Nanobody edits against an HMA domain-containing protein

The target was an HMA domain-containing protein, or possibly one domain of it, from an unclassified Maribacter.

Target sequence: MSNSILRQDVVEKNTSIEHNQRTSTAIVGIDGMACQEGCADKIGLNLQNTPGVIAAEVSYEKKEALVKFNPEVVSIAELESVITSTKVKTYVYSINSITIKE

Starting nanobody (both chains numbered sequentially): EVQLVESGGGLVQPGGSLRLSCAASGRTSDISEEAWFRQAPGQEREFVAGIILRSGIPLYADSVRGRFTNSRDNSKNTLYLQMNSLRAEDTAVYYCAALPDSKYTIFNHRAPEAYWGQGTLVTVSS

Folding the sequences together gives this model.
């Protein structure tokens, strides 16, 4: 139907695709954690087991996760889903903001 | 197919505030994220703030964290950027971008696959 979608696949793929591994760092503010061992550590484990995540640290004290990841493999939306779908009892985790470093 | 119209730019003193708007129209159903980028003369376009449309979660560059607030009125398909505590280095043309569901999203600041607005100028000067 429409040709106005900006998908010139050949041109953009030829100019933007490289073999370099890219890494990005996000600081994710998390509400709803009740302690380090039960909540923060479980979220951290789930993040660490997510393909594309290079490193993840979750701090109950700081109410945040520090996540280093390859954005070619995992998206911010996928990282959000891992955090918000982590199941510990009846706790509900939500994200209040994300800061992109670098 | 997607059209973006920015507004709200202007001249403001350091420490002042300004609110930018970006109205989206057209076929927006494939859009997963919206963002603000900015470009000062002679510099590369840089990410400022974004929002994940499905969840409403705002994203920020470290340089604007705590000063800028990104929000969206879904009934008007309009993205807002509240800019507080403005500094001279915030002077730039601000562009709204609508990003399809792609792993190259806001992390590929140089060449995202995106729809772009025309830009709105923000000048912070005494």
């Amino acid at each position: 139907m429409s040709n106005s979608i900006l998908r010139q696949d050949v041109v953009e793929k030829n100019t933007s695709i490289e073999h370099n591994q890219r890494t990005s760092t996000a600081i994710v503010g998390i509400d709803g954690m009740a302690c380090q061992e039960g909540c923060a550590d479980k979220i951290g484990l789930n993040l660490q087991n997510t393909p594309g995540v290079i490193a993840a640290e979750v701090s109950y004290e700081k109410k945040e996760a520090l996540v280093k990841f390859n954005p070619e493999v995992v998206s911010i939306a996928e990282l959000e889903s891992v955090i918000t779908s982590t199941k510990v009892k009846t706790y509900v985790y939500s994200i209040n903001s994300i800061t992109i470093k670098e | 197919e997607v059209q973006l119209v920015e507004s709200g730019g202007g001249l403001v003193q350091p420490g002042g505030s300004l609110r930018l708007s970006c109205a989206a129209s057209g076929r927006t159903s494939d859009i997963s994220e919206e963002a603000w980028f900015r470009q000062a003369p002679g510099q590369e376009r840089e990410f400022v703030a974004g929002i994940i449309l499905r969840s409403g979660i705002p994203l920020y560059a470290d340089s604007v964290r705590g000063r800028f607030t990104n929000s969206r009125d879904n009934s008007k398909n309009t993205l807002y950027l509240q800019m507080n505590s403005l500094r001279a280095e915030d002077t730039a043309v601000y562009y709204c971008a609508a990003l399809p569901d792609s792993k190259y999203t806001i992390f590929n600041h140089r060449a995202p696959e995106a729809y772009w607005g025309q830009g709105t100028l923000v000048t912070v000067s005494s």

All structures and binding effects described here were predicted by computation, not measured.

1. The T105N+A111K variant was built from the starting nanobody and was predicted to be the stronger binder. Neither original CDR3 residue had held a steady contact. Binder Asn105 now grazed target Pro71, while Lys111 stayed clear of the interface. Elsewhere, binder framework Arg65 gained a salt bridge to target Glu64, which may have helped. The two edits could not be credited separately, and this design became the template.

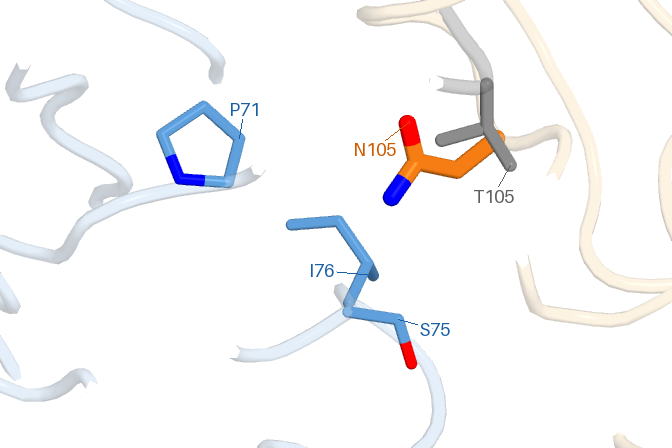
Close-up of T105N with target Pro71, Ser75 and Ile76; in all close-ups the old side chain is gray, the new one orange and the target's residues blue. Dashes in these pictures mark polar contacts in a single prediction; the text counts only contacts that most of the models share.

2. With I52L in place, the binder was predicted to roughly match the template. In CDR2, Ile52 had lightly touched target Ile76, Glu80 and Ile98, whereas Leu52 packed against Ile76 alone. The salt bridge from binder Arg65 to target Glu64 was lost. The site apparently accepted either aliphatic isomer, and the template was unchanged.

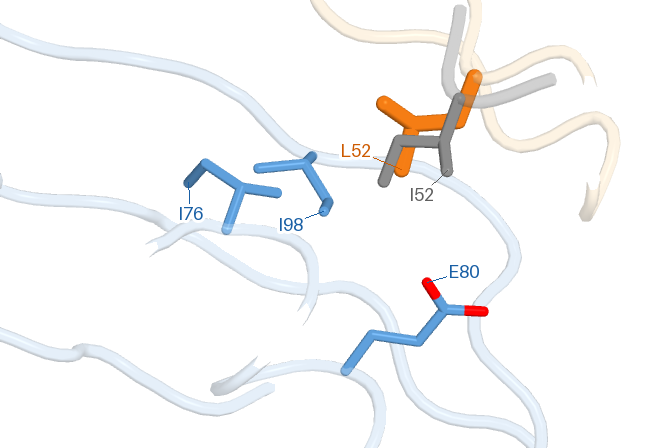
Close-up of I52L with target Ile76, Glu80 and Ile98.

3. I52T+I57Q+F107S gave a far looser predicted binder than the template. No reliable complex was obtained. In the template, CDR2 Ile57 lay against target Glu80, Ile95, Ser97 and Ile98, and CDR3 Phe107 against target Ile76 and Ile100. Making these residues and Ile52 polar together probably removed much of the cover for the target's exposed isoleucines. The edits were discarded.

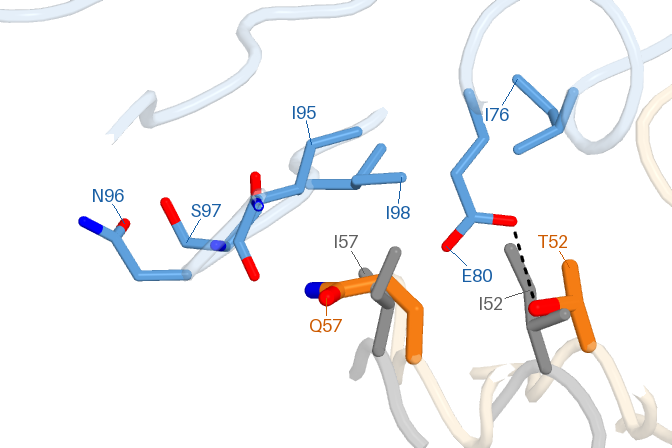
Close-up of I57Q and I52T with target Ile76, Glu80, Ile95, Asn96, Ser97 and Ile98.

4. Following P58S, the binder was expected to bind much more weakly. Its position on the target became uncertain. CDR2 Pro58 had rested on target Ser97 and formed a backbone hydrogen bond with target Ile98. Serine can make the same bond, so the loss more likely reflected the proline ring, which restricts the backbone and may have held it ready to pair with the target strand. Pro58 was retained.

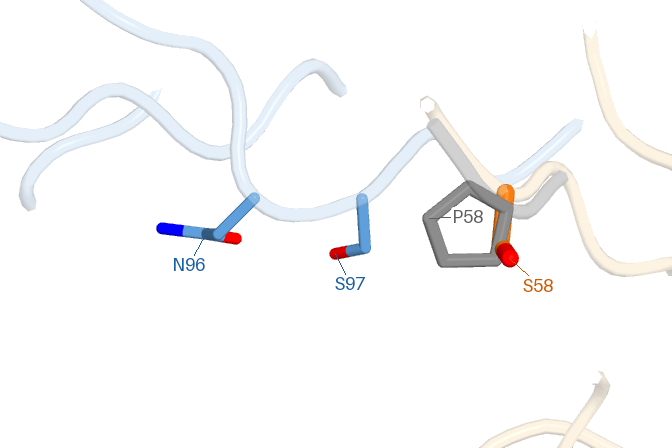
Close-up of P58S, laid onto the template's pose, with target Asn96 and Ser97.

5. The R54F variant was built from the template and was the weaker binder in the prediction. Neither arginine nor phenylalanine at this CDR2 position touched the target consistently, so the contacts did not explain the decline. The edit was not kept.

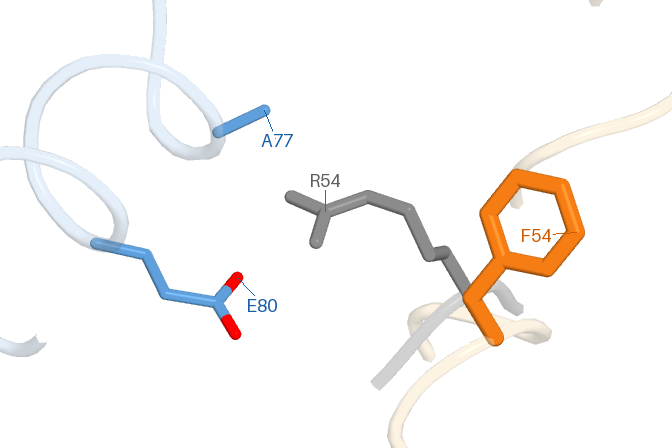
Close-up of R54F with target Ala77 and Glu80.

6. Carrying S55N, the binder appeared in the model to be on a par with the template. CDR2 Ser55 had hydrogen-bonded to target Glu80, and Asn55 did likewise. A hydroxyl and an amide can each donate to a carboxylate, which probably made them interchangeable here. The template kept its serine.

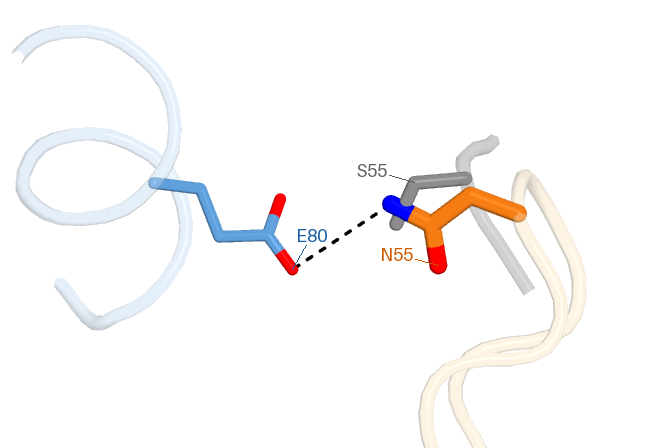
Close-up of S55N with target Glu80.

7. When R54N+I57R was evaluated, predicted binding was much looser than for the template. The design could not be placed with confidence. Binder Arg54 had no steady contact to lose, but Ile57 had covered target Ile95 and Ile98. A long, charged arginine was plausibly a poor fit for that nonpolar surface, even with target Glu80 nearby, although its effect was not isolated. Both edits were dropped.

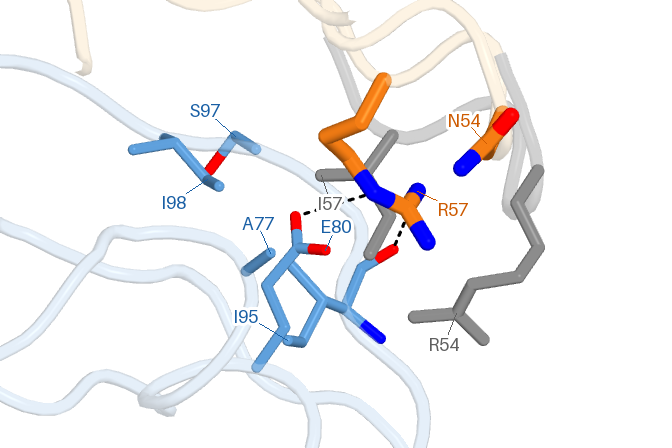
Close-up of I57R and R54N with target Ala77, Glu80, Ile95, Ser97 and Ile98.

8. After S55D+N105Q, computed binding was far weaker. No dependable binding mode emerged. Aspartate replaced the binder's hydrogen-bond donor to target Glu80 with a like charge, making repulsion a reasonable suspect. Glutamine also lengthened the binder side chain that had brushed target Pro71, and may have contributed. The template stood.

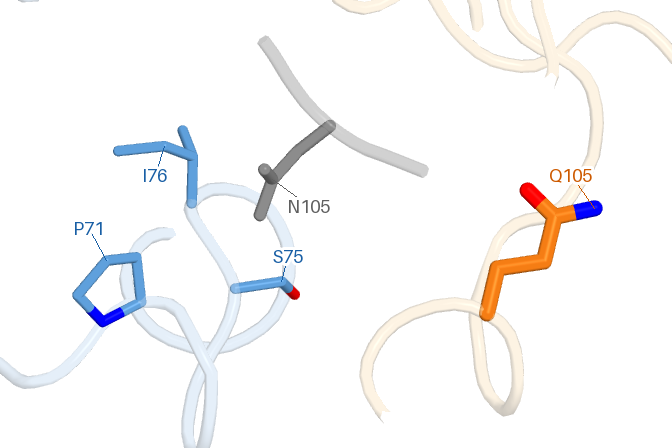
Close-up of N105Q, laid onto the template's pose, with target Pro71, Ser75 and Ile76.

9. The P58F+S102T+I106F variant, made from the template, was predicted to be much the weaker binder. Binder Phe58 preserved the backbone hydrogen bond to target Ile98 but lost proline's packing on Ser97. Binder Ile57 also left Ser97, and framework Asp62 lost its salt bridge to target Lys101, although Asn105 gained contact with target Ser75. CDR3 positions 102 and 106 had no steady contacts before or after. Given design 4, removal of the proline was the likeliest cause, and the edits were set aside.

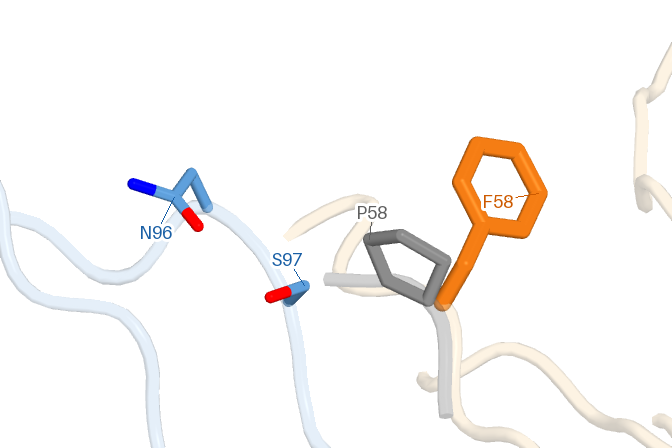
Close-up of P58F with target Asn96 and Ser97.

10. With I52L+R54S+F107Y in place, the binder was expected to perform about as well as the template. Binder Tyr107 kept the ring's packing on target Ile76 and Ile100 and added a hydrogen bond to target Ser24. Binder Leu52 only skimmed target Ile76, Ala77 and Glu80, Ser54 made no steady contact, and Asn105 settled against target Ser75. The aromatic site thus seemed to tolerate a hydroxyl, but the combination brought no net gain and was not adopted.

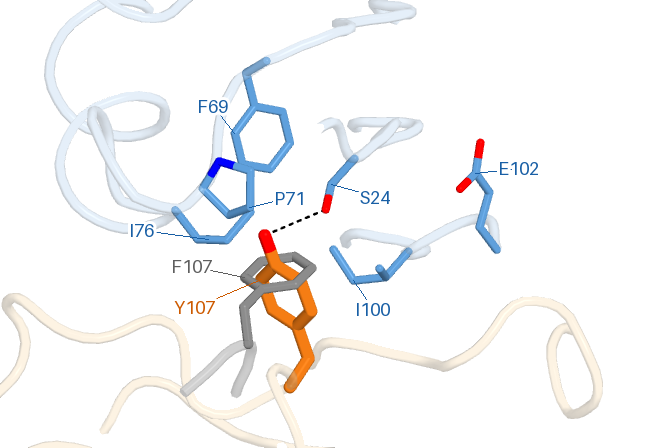
Close-up of F107Y with target Ser24, Phe69, Pro71, Ile76, Ile100 and Glu102.

11. Evaluation of K103N+N105P predicted a looser binder than the template. In CDR3, Asn103 made a faint contact with target Ser75 where lysine had made none, while Pro105 lost asparagine's light touch on target Pro71. These small shifts explained little, although proline may have constrained the loop unfavorably. Neither edit was carried forward.

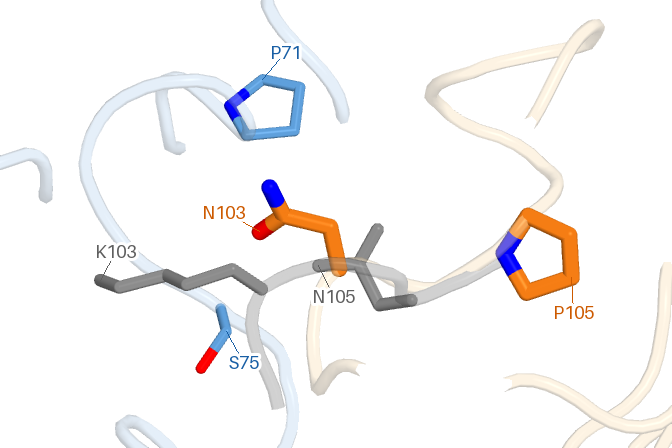
Close-up of N105P and K103N with target Pro71 and Ser75, the template laid onto the new pose.

12. Following S55Y+L59Y, the binder was modelled as binding far more weakly. The model found no convincing placement for it. In CDR2, Ser55 had bonded to target Glu80 and Leu59 had packed against target Ile76 and Ile98. Either tyrosine could have been too bulky for the closely fitted loop, and the template was left as it was.

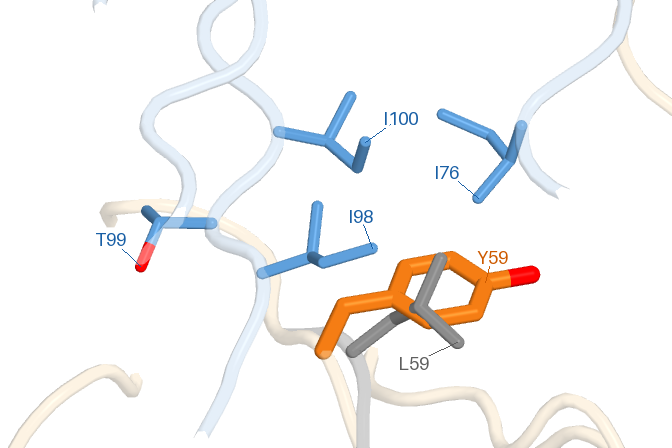
Close-up of L59Y, laid onto the template's pose, with target Ile76, Ile98, Thr99 and Ile100.

13. The I52H variant was derived from the template and had the weaker predicted binding. Binder His52 formed a hydrogen bond to target Glu80, but the nanobody shifted. Binder Ser55 and Ile57 lost their contacts with Glu80, and Leu59 came away from target Ile76. CDR3 Arg110 gained a salt bridge to target Glu72 while also approaching the like charge of target Arg22. The new polar contacts apparently did not repay the disruption, and Ile52 was kept.

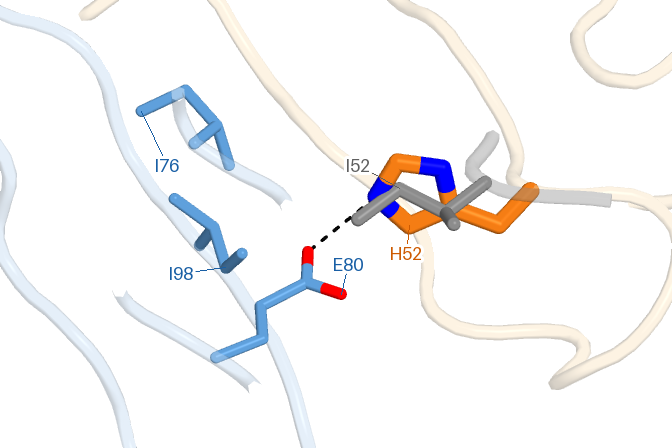
Close-up of I52H with target Ile76, Glu80 and Ile98.

14. With I52F in place, the binder was computed to underperform the template. Binder Phe52 packed on target Ile76, as leucine had in design 2, but the nanobody again moved. Together with the histidine result, this suggested that a rigid ring did not fit where a branched aliphatic chain did. The edit was rejected.

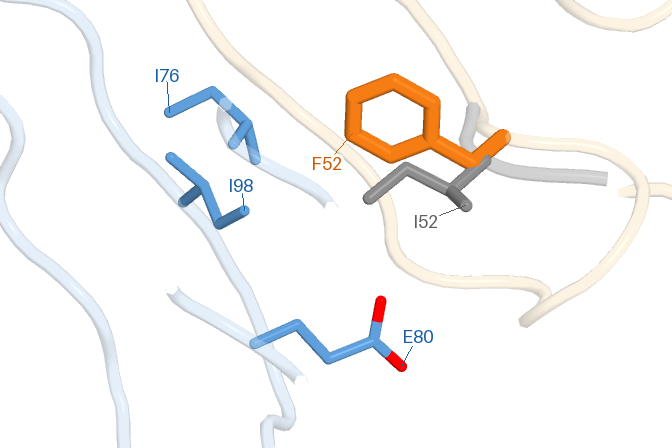
Close-up of I52F with target Ile76, Glu80 and Ile98.

15. For I57P+L59A+N105K, the prediction was a much looser binder than the template. No trustworthy pose resulted. The CDR2 edits shortened both nonpolar side chains flanking binder Pro58, which had covered target Ile76, Ile95 and Ile98, and the added proline may have distorted the backbone. Binder Lys105 also introduced a charge near target Pro71. Their separate effects were unresolved, and none was kept.

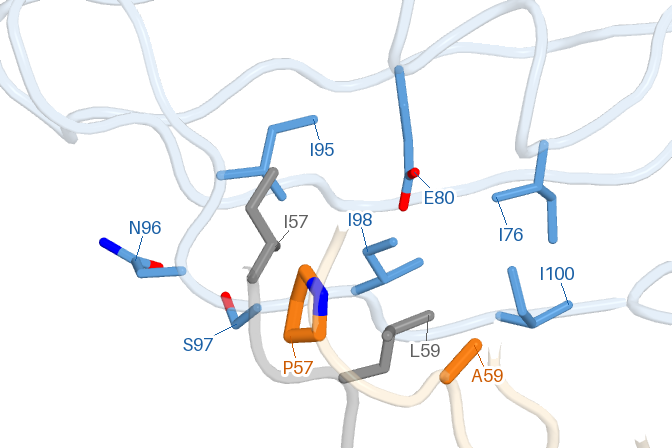
Close-up of I57P and L59A with target Ile76, Glu80, Ile95, Asn96, Ser97, Ile98 and Ile100.

16. After P58T+S102N+N105T, the binder was expected to hold the target far more weakly. The complex was again poorly defined. Binder Ser102 had no steady contact, and Thr105 merely restored the starting residue. Suspicion therefore fell mainly on the loss of binder Pro58 beside target Ser97 and Ile98, consistent with designs 4 and 9. The template was retained.

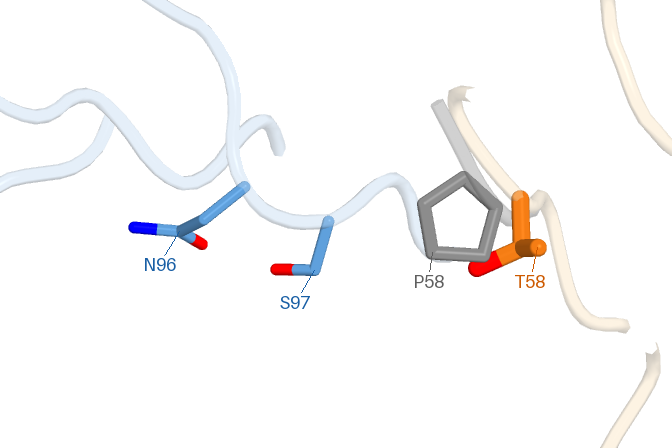
Close-up of P58T with target Asn96 and Ser97.

17. The I57V+N108Q+A114L variant was built from the template and was predicted to be the stronger binder. Binder Val57 still packed on target Ile95, Ser97 and Ile98 but no longer on Glu80, and binder Leu59 lost contact with Ile98. In CDR3, Gln108 gave up asparagine's slight contact with target Pro71, and position 114 remained off the interface. The contacts did not account for the gain, though valine evidently preserved the nonpolar cover at position 57. All three edits entered the template.

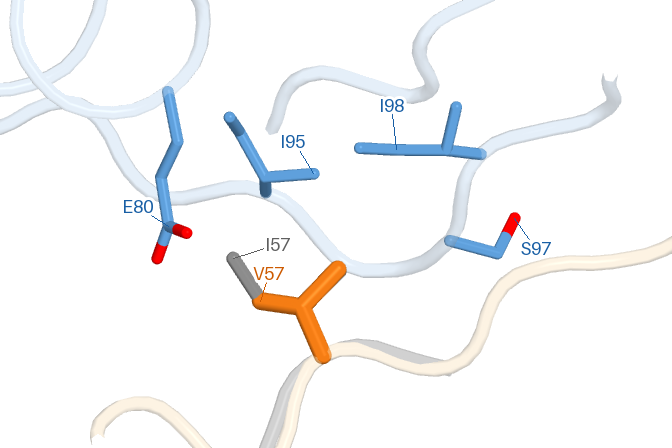
Close-up of I57V with target Glu80, Ile95, Ser97 and Ile98.

18. With Y104G in place, the binder was predicted to outbind the new template. CDR3 Tyr104 had made no steady contact, and Gly104 only brushed target Ser75. The larger changes lay elsewhere: binder Asn105 gained a hydrogen bond to the backbone of target Val74, Phe107 packed on target Ser24, and Ile52 closed onto target Ile76. Removing the ring and freeing the backbone probably let the loop settle against the target. This design became the template.

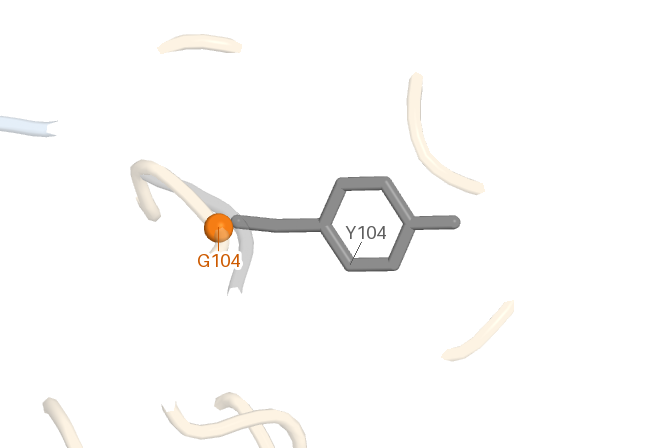
Close-up of Y104G, with no target residue near enough to be drawn.

19. I52T+V57L+K103G yielded a far looser predicted binder than the template. Its docking was unreliable. Binder Ile52 had packed on target Ile76, Val57 on target Ile95 and Ile98, and Lys103 had grazed target Ser75. Threonine may have weakened the nonpolar contact, leucine changed the branching at position 57, and a glycine beside Gly104 may have left CDR3 too flexible. No edit was isolated, and all were discarded.

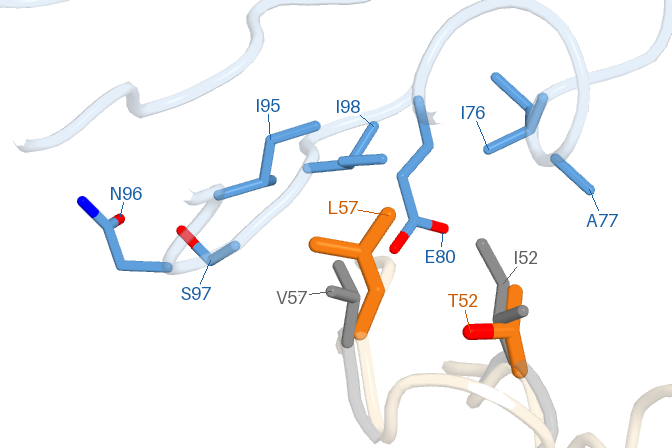
Close-up of V57L and I52T, laid onto the template's pose, with target Ile76, Ala77, Glu80, Ile95, Asn96, Ser97 and Ile98.

Design 18 was the best overall, carrying I57V+Y104G+T105N+N108Q+A111K+A114L. It had a confidently modelled interface and was predicted to bind far better than the starting nanobody.

Final sequence: EVQLVESGGGLVQPGGSLRLSCAASGRTSDISEEAWFRQAPGQEREFVAGIILRSGVPLYADSVRGRFTNSRDNSKNTLYLQMNSLRAEDTAVYYCAALPDSKGNIFQHRKPELYWGQGTLVTVSS

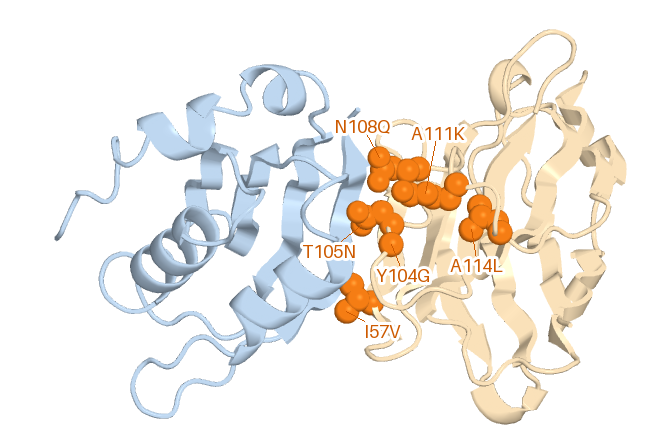
The final complex, with the target pale blue, the binder pale orange and side chains that differ from the start shown as orange spheres.

The predictions favored a binder that paired with the target's terminal strand and covered the adjoining isoleucines. Binder Pro58, Tyr60 and Asp62 made backbone hydrogen bonds to target Ile98 and Ile100, supported by a hydrogen bond from Arg65 to target Thr99. Over target Ile76, Ile95, Ile98 and Ile100, the favored binder side chains were aliphatic: isoleucine or leucine at 52, valine or isoleucine at 57, and leucine at 59. Position 55 suited a small neutral donor to target Glu80, either serine or asparagine.

In CDR3, the predictions favored an aromatic ring at 107, where the final phenylalanine lay against target Ser24, Phe69, Pro71, Ile76 and Ile100. They also favored glycine at 104, alongside an Asn105 that bonded to the backbone of target Pro71, Val74 and Ile76. Binder Gln108 on target Pro71 and a salt bridge from Arg110 to target Glu72 completed the final interface.

The changes most clearly disfavored were replacing Pro58 and placing a ring at 52 or phenylalanine at 54. On the weaker evidence of combined edits, the predictions also argued against aspartate or tyrosine at 55, threonine at 52, serine at 107, and polar, charged or reshaped side chains at 57 and 59.